# Substitutions in a minibinder against a Yae1 domain protein

The target, the essential protein Yae1 N-terminal domain-containing protein from Enterobacterales, posed a problem of fit. Its largely helical site had no aromatic residues, and its few aliphatic side chains lay among glycines, small polar residues and charges. A binder had to bury this surface without stranding polar groups.

Target sequence: MTIAQRLEHKARQEGYQEGLQEGRQEGLQEGRQEGRQEGRQEGRQEGRQEGSQEATLKIAHALLNSGIDRETVMKTTGLSQNKLEQILH

Starting binder, a three-helix design of 70 residues: MTPEEFAEALRSPIRDIVKNKSRRALRKILKALKEAAEEADDPVTREYILAFLESFEKAIKEEEEEEEKQ

Predicted complex (target, then binder):
Amino acid sequence: MTIAQRLEHKARQEGYQEGLQEGRQEGLQEGRQEGRQEGRQEGRQEGRQEGSQEATLKIAHALLNSGIDRETVMKTTGLSQNKLEQILH
Amino acid sequence: MTPEEFAEALRSPIRDIVKNKSRRALRKILKALKEAAEEADDPVTREYILAFLESFEKAIKEEEEEEEKQ
């Protein structure tokens, strides 16, 4: 094998290894990007649901502490009697 | 549901409270709601509490204006 043949073989092998590594990185980046987009959308919907549910509990607690009767708080917040009792404890 | 939709869904119960409570009671309610918003760790939770609080304050202003016209 000549010096030129060794250099050519090494360049091919390095190009092959770089191509594999770049392919893995691109695949991981695309997967991360797609997962992040789907996670953000799911996170926003879950965050709104969780945020509004938590806000409802905090509003109910504030209304009760202000002296509003339980029946009015239930009508205002849509919470059940069992849920209101959980807030008070 | 958006914070605006949340507050709109509660507009009728809020108005009922405002019409049936003394100004002293309404001030207590506003104070408690402001404290709840300040104590909320989650910014999304805080946003929903603030939307409710804003609707409450708006309903109080509207009731005061109705009383002045009478």

All structures and changes in binding came from computation, not from laboratory measurement. Each step substituted binder residues in the baseline, the best design up to that point.

## 1. Ile49Trp/Phe52Trp

In the binder's third helix, Ile49 lay against target Ala55 and Lys58, and Phe52 against target Ile59 and Thr76. With tryptophan at both, binding was predicted to be far looser than the baseline's. No reliable complex emerged, perhaps because the indole rings were too bulky, and the pair was dropped.

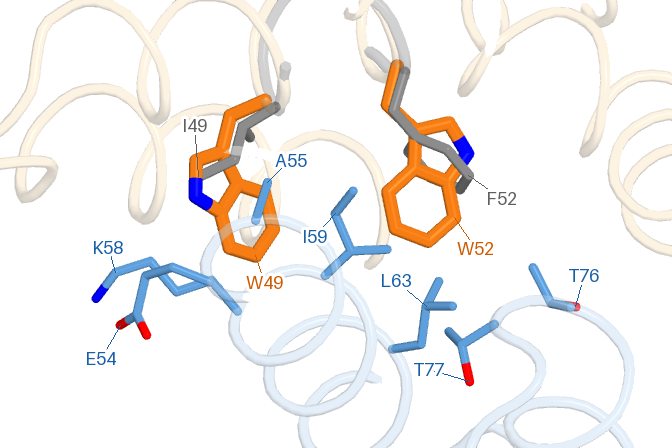
Ile49Trp/Phe52Trp laid onto the baseline pose near target Ala55, Lys58, Ile59 and Thr76, with old side chains gray, new ones orange and target residues blue. In every panel, a dashed line is a polar contact in that particular model; the text goes by what most predictions agree on, which may be fewer bonds.

## 2. Met1Trp/Pro13Ile/Lys28Arg/Leu33Phe

Binder Met1 grazed target Arg48, Pro13 rested on target Thr76, Lys28 made a backbone hydrogen bond with target Ser66, and Leu33 covered target Ile59. Modelling suggested that these substitutions greatly loosened binding. Without a dependable pose, no single cause could be identified, and the starting design stayed.

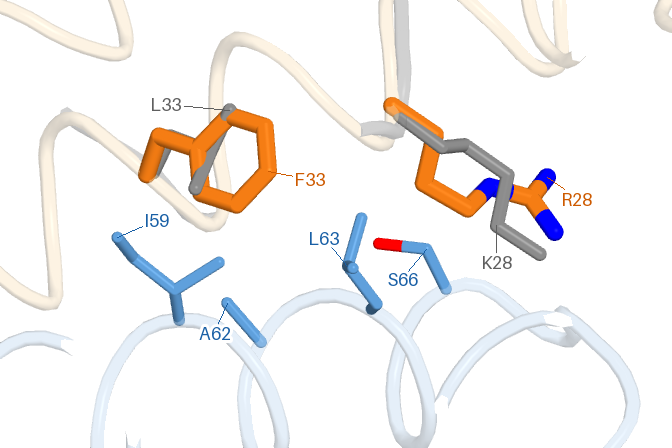
Leu33Phe and Lys28Arg laid onto the baseline pose beside target Ile59, Ala62, Leu63 and Ser66.

## 3. Pro13Arg/Ile17Leu/Lys28Arg/Leu30Val

Pro13 and Ile17, in the first helix, met target Thr76 and Thr72 respectively. In the second, Lys28 bonded to target Ser66, while Leu30 had no lasting contact. Predicted affinity rose, and this variant became the baseline.

Arg13 still lay on target Thr76, Leu17 brushed target Leu63, Thr72 and Thr76, and Val30 stayed off the interface. Arg28 kept the backbone bond and also bonded to the backbone of target Ser66, while binder Lys21 gained a salt bridge with target Asp69. These polar links may have helped, although no substitution was isolated.

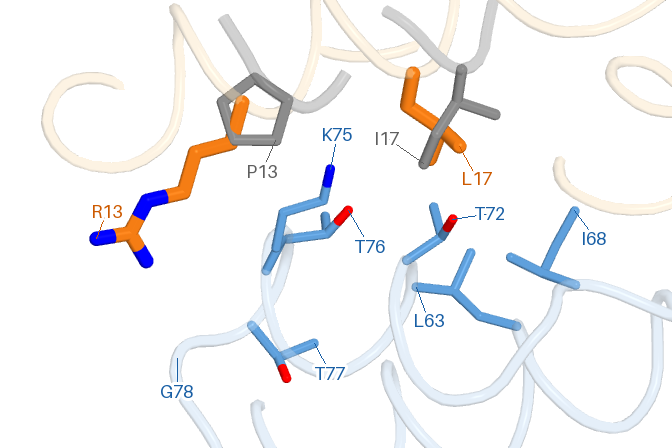
Pro13Arg and Ile17Leu beside target Leu63, Thr72 and Thr76.

## 4. Phe6Lys/Val44Arg

Phe6, in the first helix, covered target Ser52 and Ile59; Val44, in the third, skimmed target Gly47, Arg48 and Gly51. Binding was expected to be greatly diminished, and neither substitution was kept. The pose shifted: Lys6 lost steady contact, Arg44 settled on target Gly47, and binder Tyr48 left target Arg48 and Gly51. A charged amine was probably poor cover for the target's isoleucine.

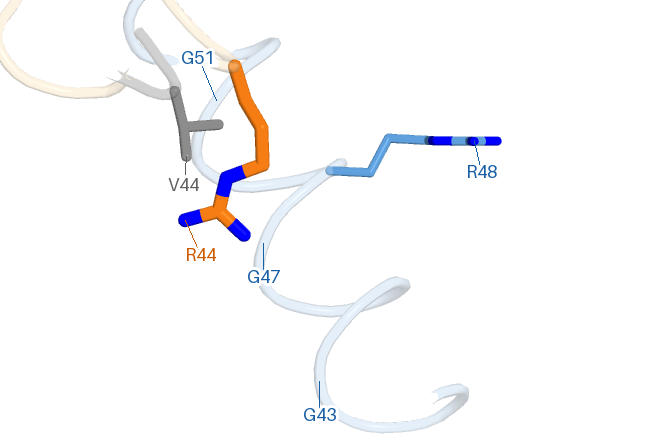
Val44Arg near target Gly47, Arg48 and Gly51.

## 5. Thr2Lys/Arg28Ser/Tyr48Gln/Ile49Trp

Thr2 grazed target Arg48, and Arg28 bonded to target Ser66. Binder Tyr48 spanned target Arg48, Gly51, Ser52 and Ala55, and Ile49 met target Ala55 and Lys58. In the prediction, the baseline remained the better binder. The variant docked differently, with Trp49 on target Ala55 and Ile59, Ser28 just reaching target Ala62, and Lys2 and Gln48 disengaged. Losing both the ring and the hydrogen bonds plausibly outweighed the tryptophan's packing.

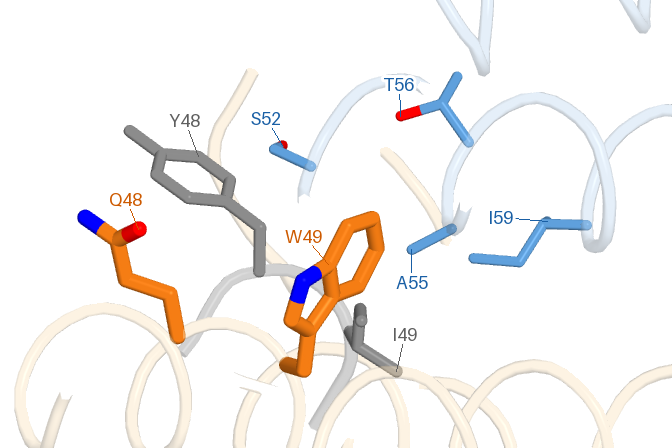
Ile49Trp and Tyr48Gln near target Ser52, Ala55 and Ile59, with the old binder laid onto the new pose.

## 6. Leu10His/Ile29Ala

Leu10, in the first helix, brushed target Thr76; Ile29, in the second, pressed against target Leu63 and Ile68. Computed binding held about steady, and the baseline was unchanged. His10 and Ala29 touched the target only lightly, and Arg28 lost a backbone bond, but binder Leu17 now packed against target Ile68, Thr72 and Thr76. The smaller residue at 29 may have made room for this compensation.

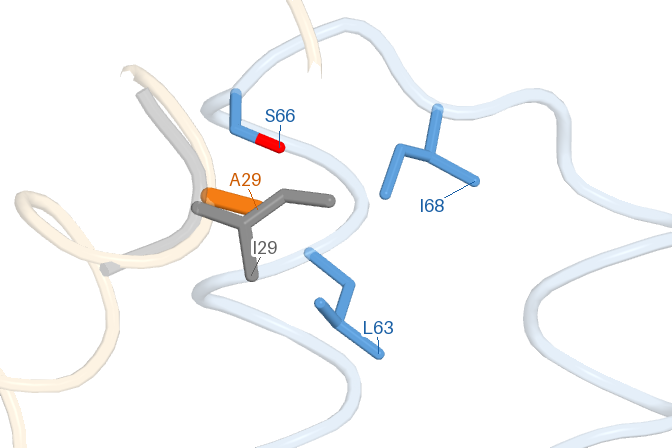
Ile29Ala beside target Leu63, Ser66 and Ile68.

## 7. Leu10Phe/Tyr48Leu

Leu10 sat at the edge of target Thr76, and binder Tyr48 stretched from target Arg48 to Ala55. The variant was predicted to bind more loosely and was set aside. Phe10 gained packing on target Thr76 and Thr77, but binder Phe52 lost the former, and Leu48 held only target Ser52 and Ala55. A branched side chain probably covered the flat surface at target Gly51 less well than a ring.

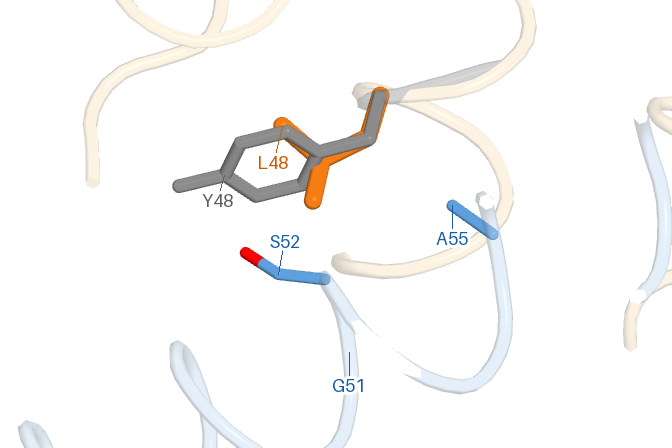
Tyr48Leu near target Gly51, Ser52 and Ala55, with the old binder laid onto the new pose.

## 8. Met1Trp/Lys21Trp/Ala32Leu/Ala36Leu

Met1 grazed target Arg48, and the loop residue Lys21 met target Ile68 and paired with target Asp69. In the second helix, Ala32 rested on target Ala62, and Ala36 brushed target Lys58 and Ala62. The modelled complex indicated looser binding, so the baseline stood.

Trp1 remained peripheral, Trp21 lay on target Gly67 and Ile68, and Leu32 and Leu36 met target Ala62 and Lys58 respectively. The salt bridge and Arg28's bonds to target Ser66 disappeared, and the added bulk apparently did not replace them.

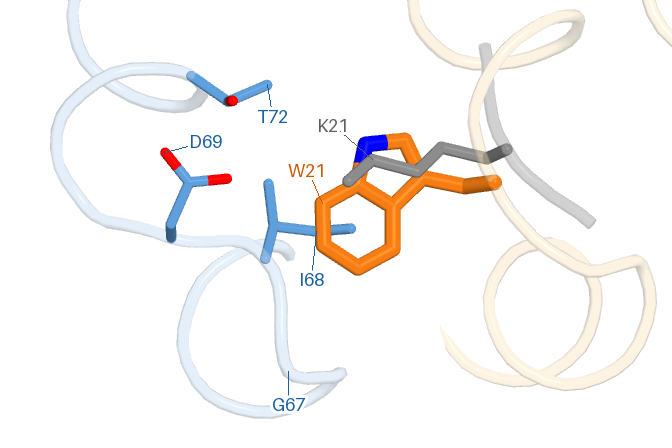
Lys21Trp beside target Gly67, Ile68 and Asp69.

## 9. Leu17Met/Ile29Thr/Leu33Ala/Tyr48Arg

Leu17 and Ile29 shared target Leu63, Leu33 covered target Ile59, and binder Tyr48 lay along target Arg48 and Gly51. Predicted affinity fell steeply, and the set was discarded. No trustworthy pose resulted. Reduced nonpolar packing and an arginine facing the target's own Arg48 were both possible causes.

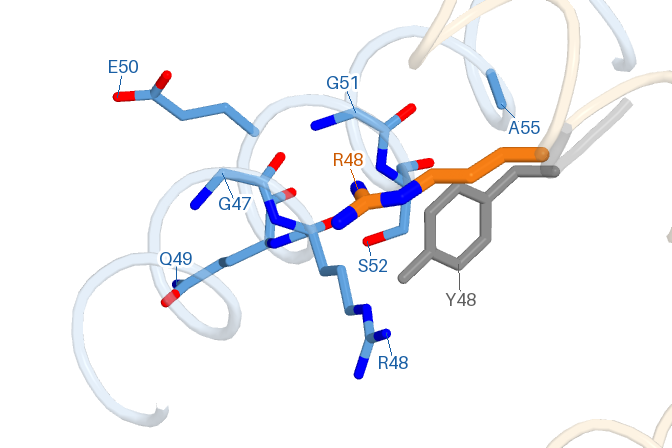
Tyr48Arg laid onto the baseline pose near target Arg48, Gly51 and Ser52.

## 10. Tyr48Ile/Phe52Leu

These third-helix rings covered neighbouring patches, Tyr48 around target Gly51 and Phe52 on target Ile59 and Thr76. Binding was expected to be much diminished, and the pair was not kept. The complex could not be placed with confidence, suggesting that hydrophobicity alone did not substitute for aromatic shape and reach.

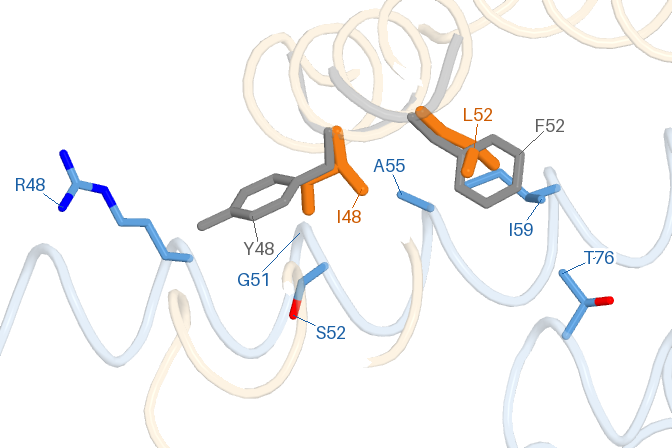
Tyr48Ile/Phe52Leu laid onto the baseline pose near target Gly51, Ser52, Ile59 and Thr76.

## 11. Thr45Phe/Tyr48Trp

Thr45 fitted against target Glu54, Ala55 and Lys58, one helical turn from binder Tyr48 on target Gly51 and Ser52. The baseline was predicted to remain by far the better binder. The variant had no reliable pose; larger rings may have held the two helices apart.

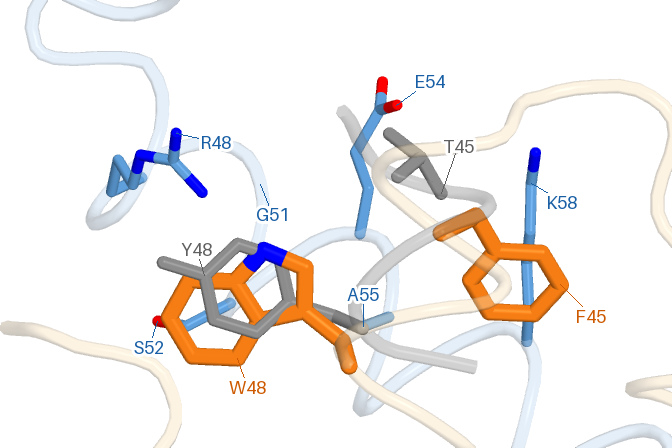
Thr45Phe/Tyr48Trp near target Gly51, Ser52, Glu54, Ala55 and Lys58.

## 12. Leu33Phe/Asp42Gln

Leu33 lay on target Ile59, and the loop residue Asp42 skimmed target Gly51. Computed binding was much lower, and both substitutions were dropped. Phe33 reached target Ile59, Ala62 and Leu63, and Gln42 brushed target Glu54, but the pose shifted and Arg28 lost a backbone bond. The ring, also present in step 2, may have displaced the second helix despite touching more.

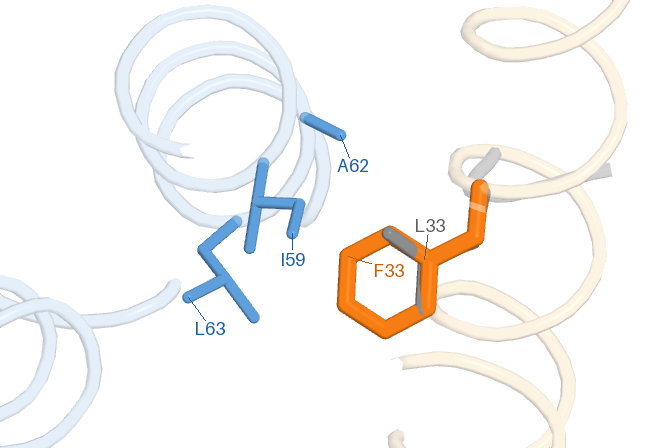
Leu33Phe near target Ile59, Ala62 and Leu63, with the old binder laid onto the new pose.

## 13. Ala40Glu/Tyr48Asp

Ala40, in a loop, rested on target Lys58, and binder Tyr48 spanned target Arg48 to Ala55. The variant was predicted to be far looser and went no further. Glu40 formed a salt bridge with target Lys58 but approached the like-charged target Glu54. Asp48 retained only target Ala55, and the shifted pose pulled binder Phe6 off its patch. Repulsion and lost packing probably outweighed the ion pair.

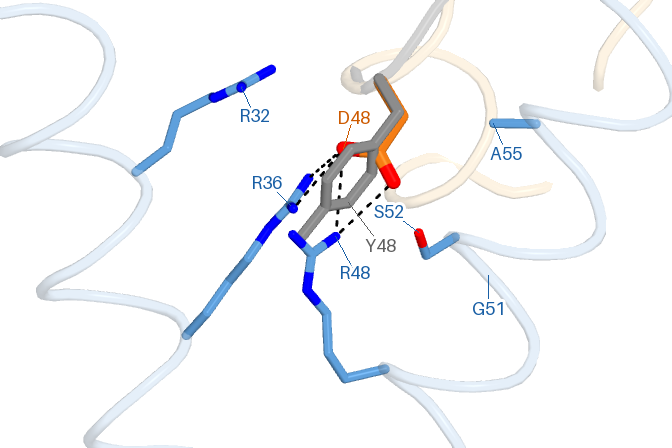
Tyr48Asp near target Arg48, Gly51, Ser52 and Ala55, with the old binder laid onto the new pose.

## 14. Met1Val/Arg13His/Ala36Arg/Thr45Ser

Met1 grazed target Arg48, Arg13 lay on target Thr76, Ala36 brushed target Lys58 and Ala62, and Thr45 met target Glu54, Ala55 and Lys58. Modelling suggested greatly loosened binding, leaving the baseline in place. Val1 reached target Ala4 and Leu7, His13 added target Lys75, Arg36 packed on target Lys58 and hydrogen-bonded to target His61, and Ser45 exchanged target Lys58 for Gly51. These contacts did not explain the decline.

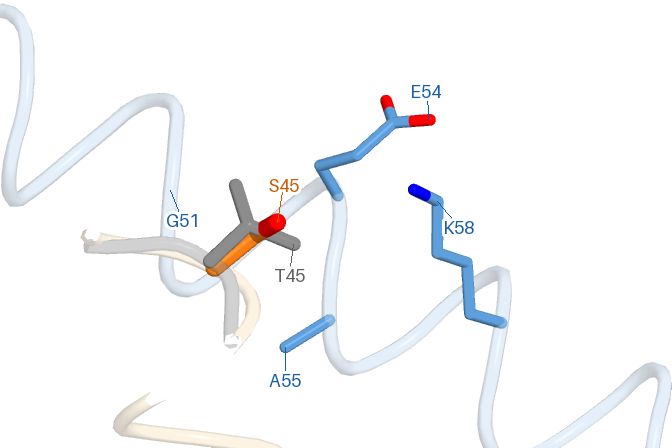
Thr45Ser near target Gly51, Glu54, Ala55 and Lys58, with the old binder laid onto the new pose.

## 15. Arg28Ile/Phe52Leu

Arg28 hydrogen-bonded to target Ser66, and Phe52 covered target Ile59 and Thr76. Predicted affinity fell sharply, and the pair was rejected. In a shifted pose, Ile28 touched target Ser66 without bonding to it, Leu52 lost steady contact, and binder Phe6 left target Ile59. A polar anchor and a nonpolar one seemed to have been lost together.

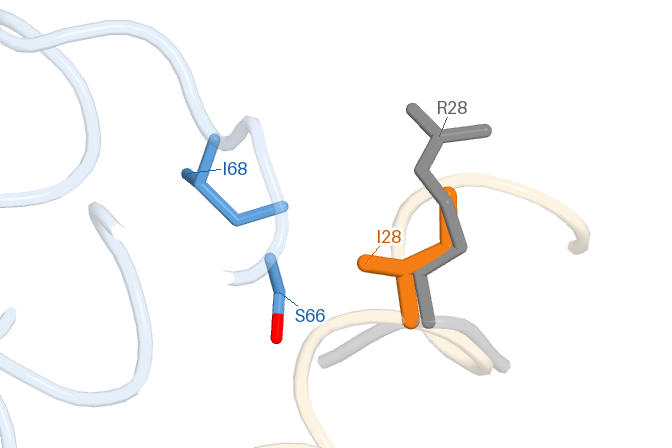
Arg28Ile near target Ser66 and Ile68, with the old binder laid onto the new pose.

## 16. Arg28Lys/Ile49Pro

Arg28 bonded to target Ser66, while Ile49 lay against target Ala55 and Lys58. Binding was expected to be severely diminished, and the baseline stayed. No dependable complex formed. Since the starting design had accommodated Lys28, the likelier cause was proline, which lacks the amide hydrogen needed within a helix.

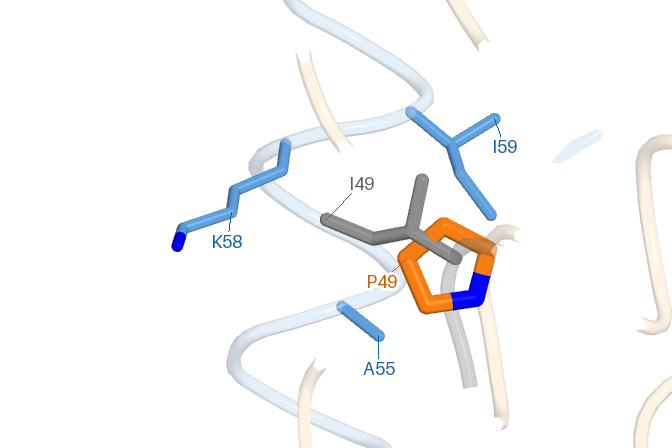
Ile49Pro near target Ala55, Lys58 and Ile59.

## 17. Ala25Thr/Ile29Ala

In the second helix, Ala25 had no lasting contact, and Ile29 pressed against target Leu63 and Ile68. The variant was predicted to outperform the baseline and replaced it.

Thr25 packed on target Ile68, which binder Lys21 released, and Ala29 made a backbone hydrogen bond with target Ser66. Leu17 again settled on target Ile68, Thr72 and Thr76. Because Ile29Ala had given no net gain alongside Leu10His, the benefit may have depended on Thr25 supplying packing while alanine allowed a closer approach.

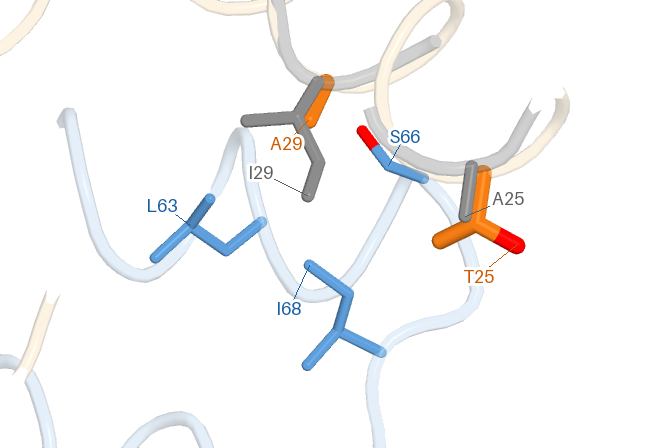
Ala25Thr/Ile29Ala beside target Leu63, Ser66 and Ile68.

## 18. Thr2Leu/Glu67Arg

Thr2, near the binder's N terminus, grazed target Arg48; Glu67, late in the third helix, had no steady contact. Computed binding was higher, and both substitutions were kept. Leu2 packed against target Arg48, plausibly along its aliphatic stem. Arg67 stayed clear of the target, although an indirect effect of the charge reversal could not be excluded.

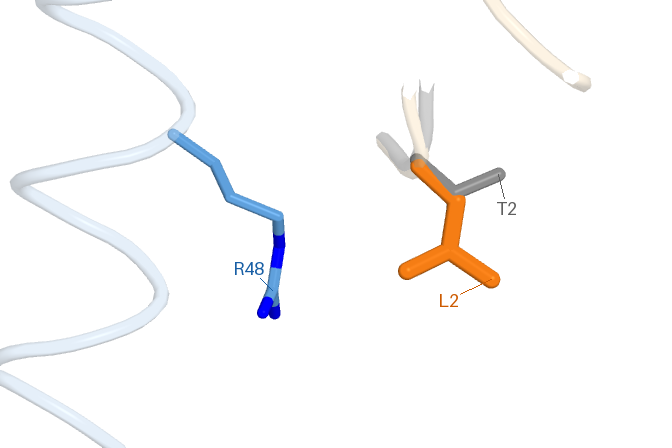
Thr2Leu beside target Arg48.

## The resulting design and what the target favored

The best design combined steps 3, 17 and 18, carrying Thr2Leu/Pro13Arg/Ile17Leu/Ala25Thr/Lys28Arg/Ile29Ala/Leu30Val/Glu67Arg. Its interface was modelled with confidence, and it was predicted to bind far better than the starting design.

Final sequence: MLPEEFAEALRSRIRDLVKNKSRRTLRRAVKALKEAAEEADDPVTREYILAFLESFEKAIKEEEEEREKQ

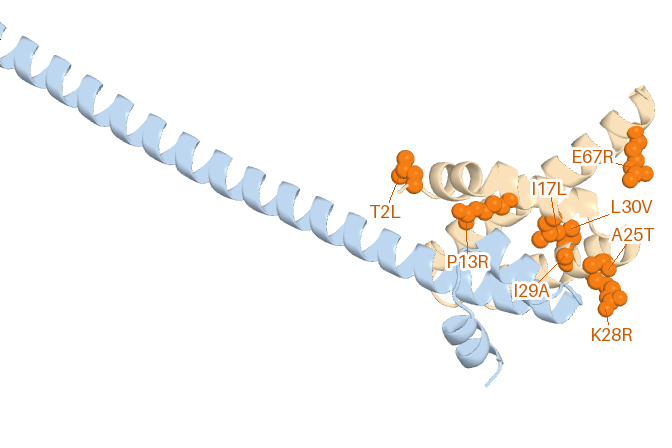
The final complex, with the target pale blue, the binder pale orange and side chains that differ from the start as orange spheres.

The predictions favored keeping the nonpolar centre, where binder Phe6, Leu33, Ile49 and Phe52 converged on target Ile59, with Phe56 on target Leu63. Binder Tyr48 supplied a flat ring over target Arg48, Gly51 and Ser52. Every variant that replaced it or Phe52 fared worse, though always with other substitutions present. Compact Ala32, Ala40 and Thr45 suited the close approach to the target helix between Glu54 and Ala62.

At the edges, the predictions favored leucine at binder position 2 against target Arg48, and Arg13 and Leu17 over target Thr76. Around the target's loop, they favored Lys21 paired with target Asp69, Thr25 on target Ile68, and Arg28 and a small Ala29 bonding to target Ser66. They argued against larger rings at binder positions 33, 45, 48, 49 and 52, charges at 6 and 48, proline in the third helix, and extra bulk gained at the expense of these polar links.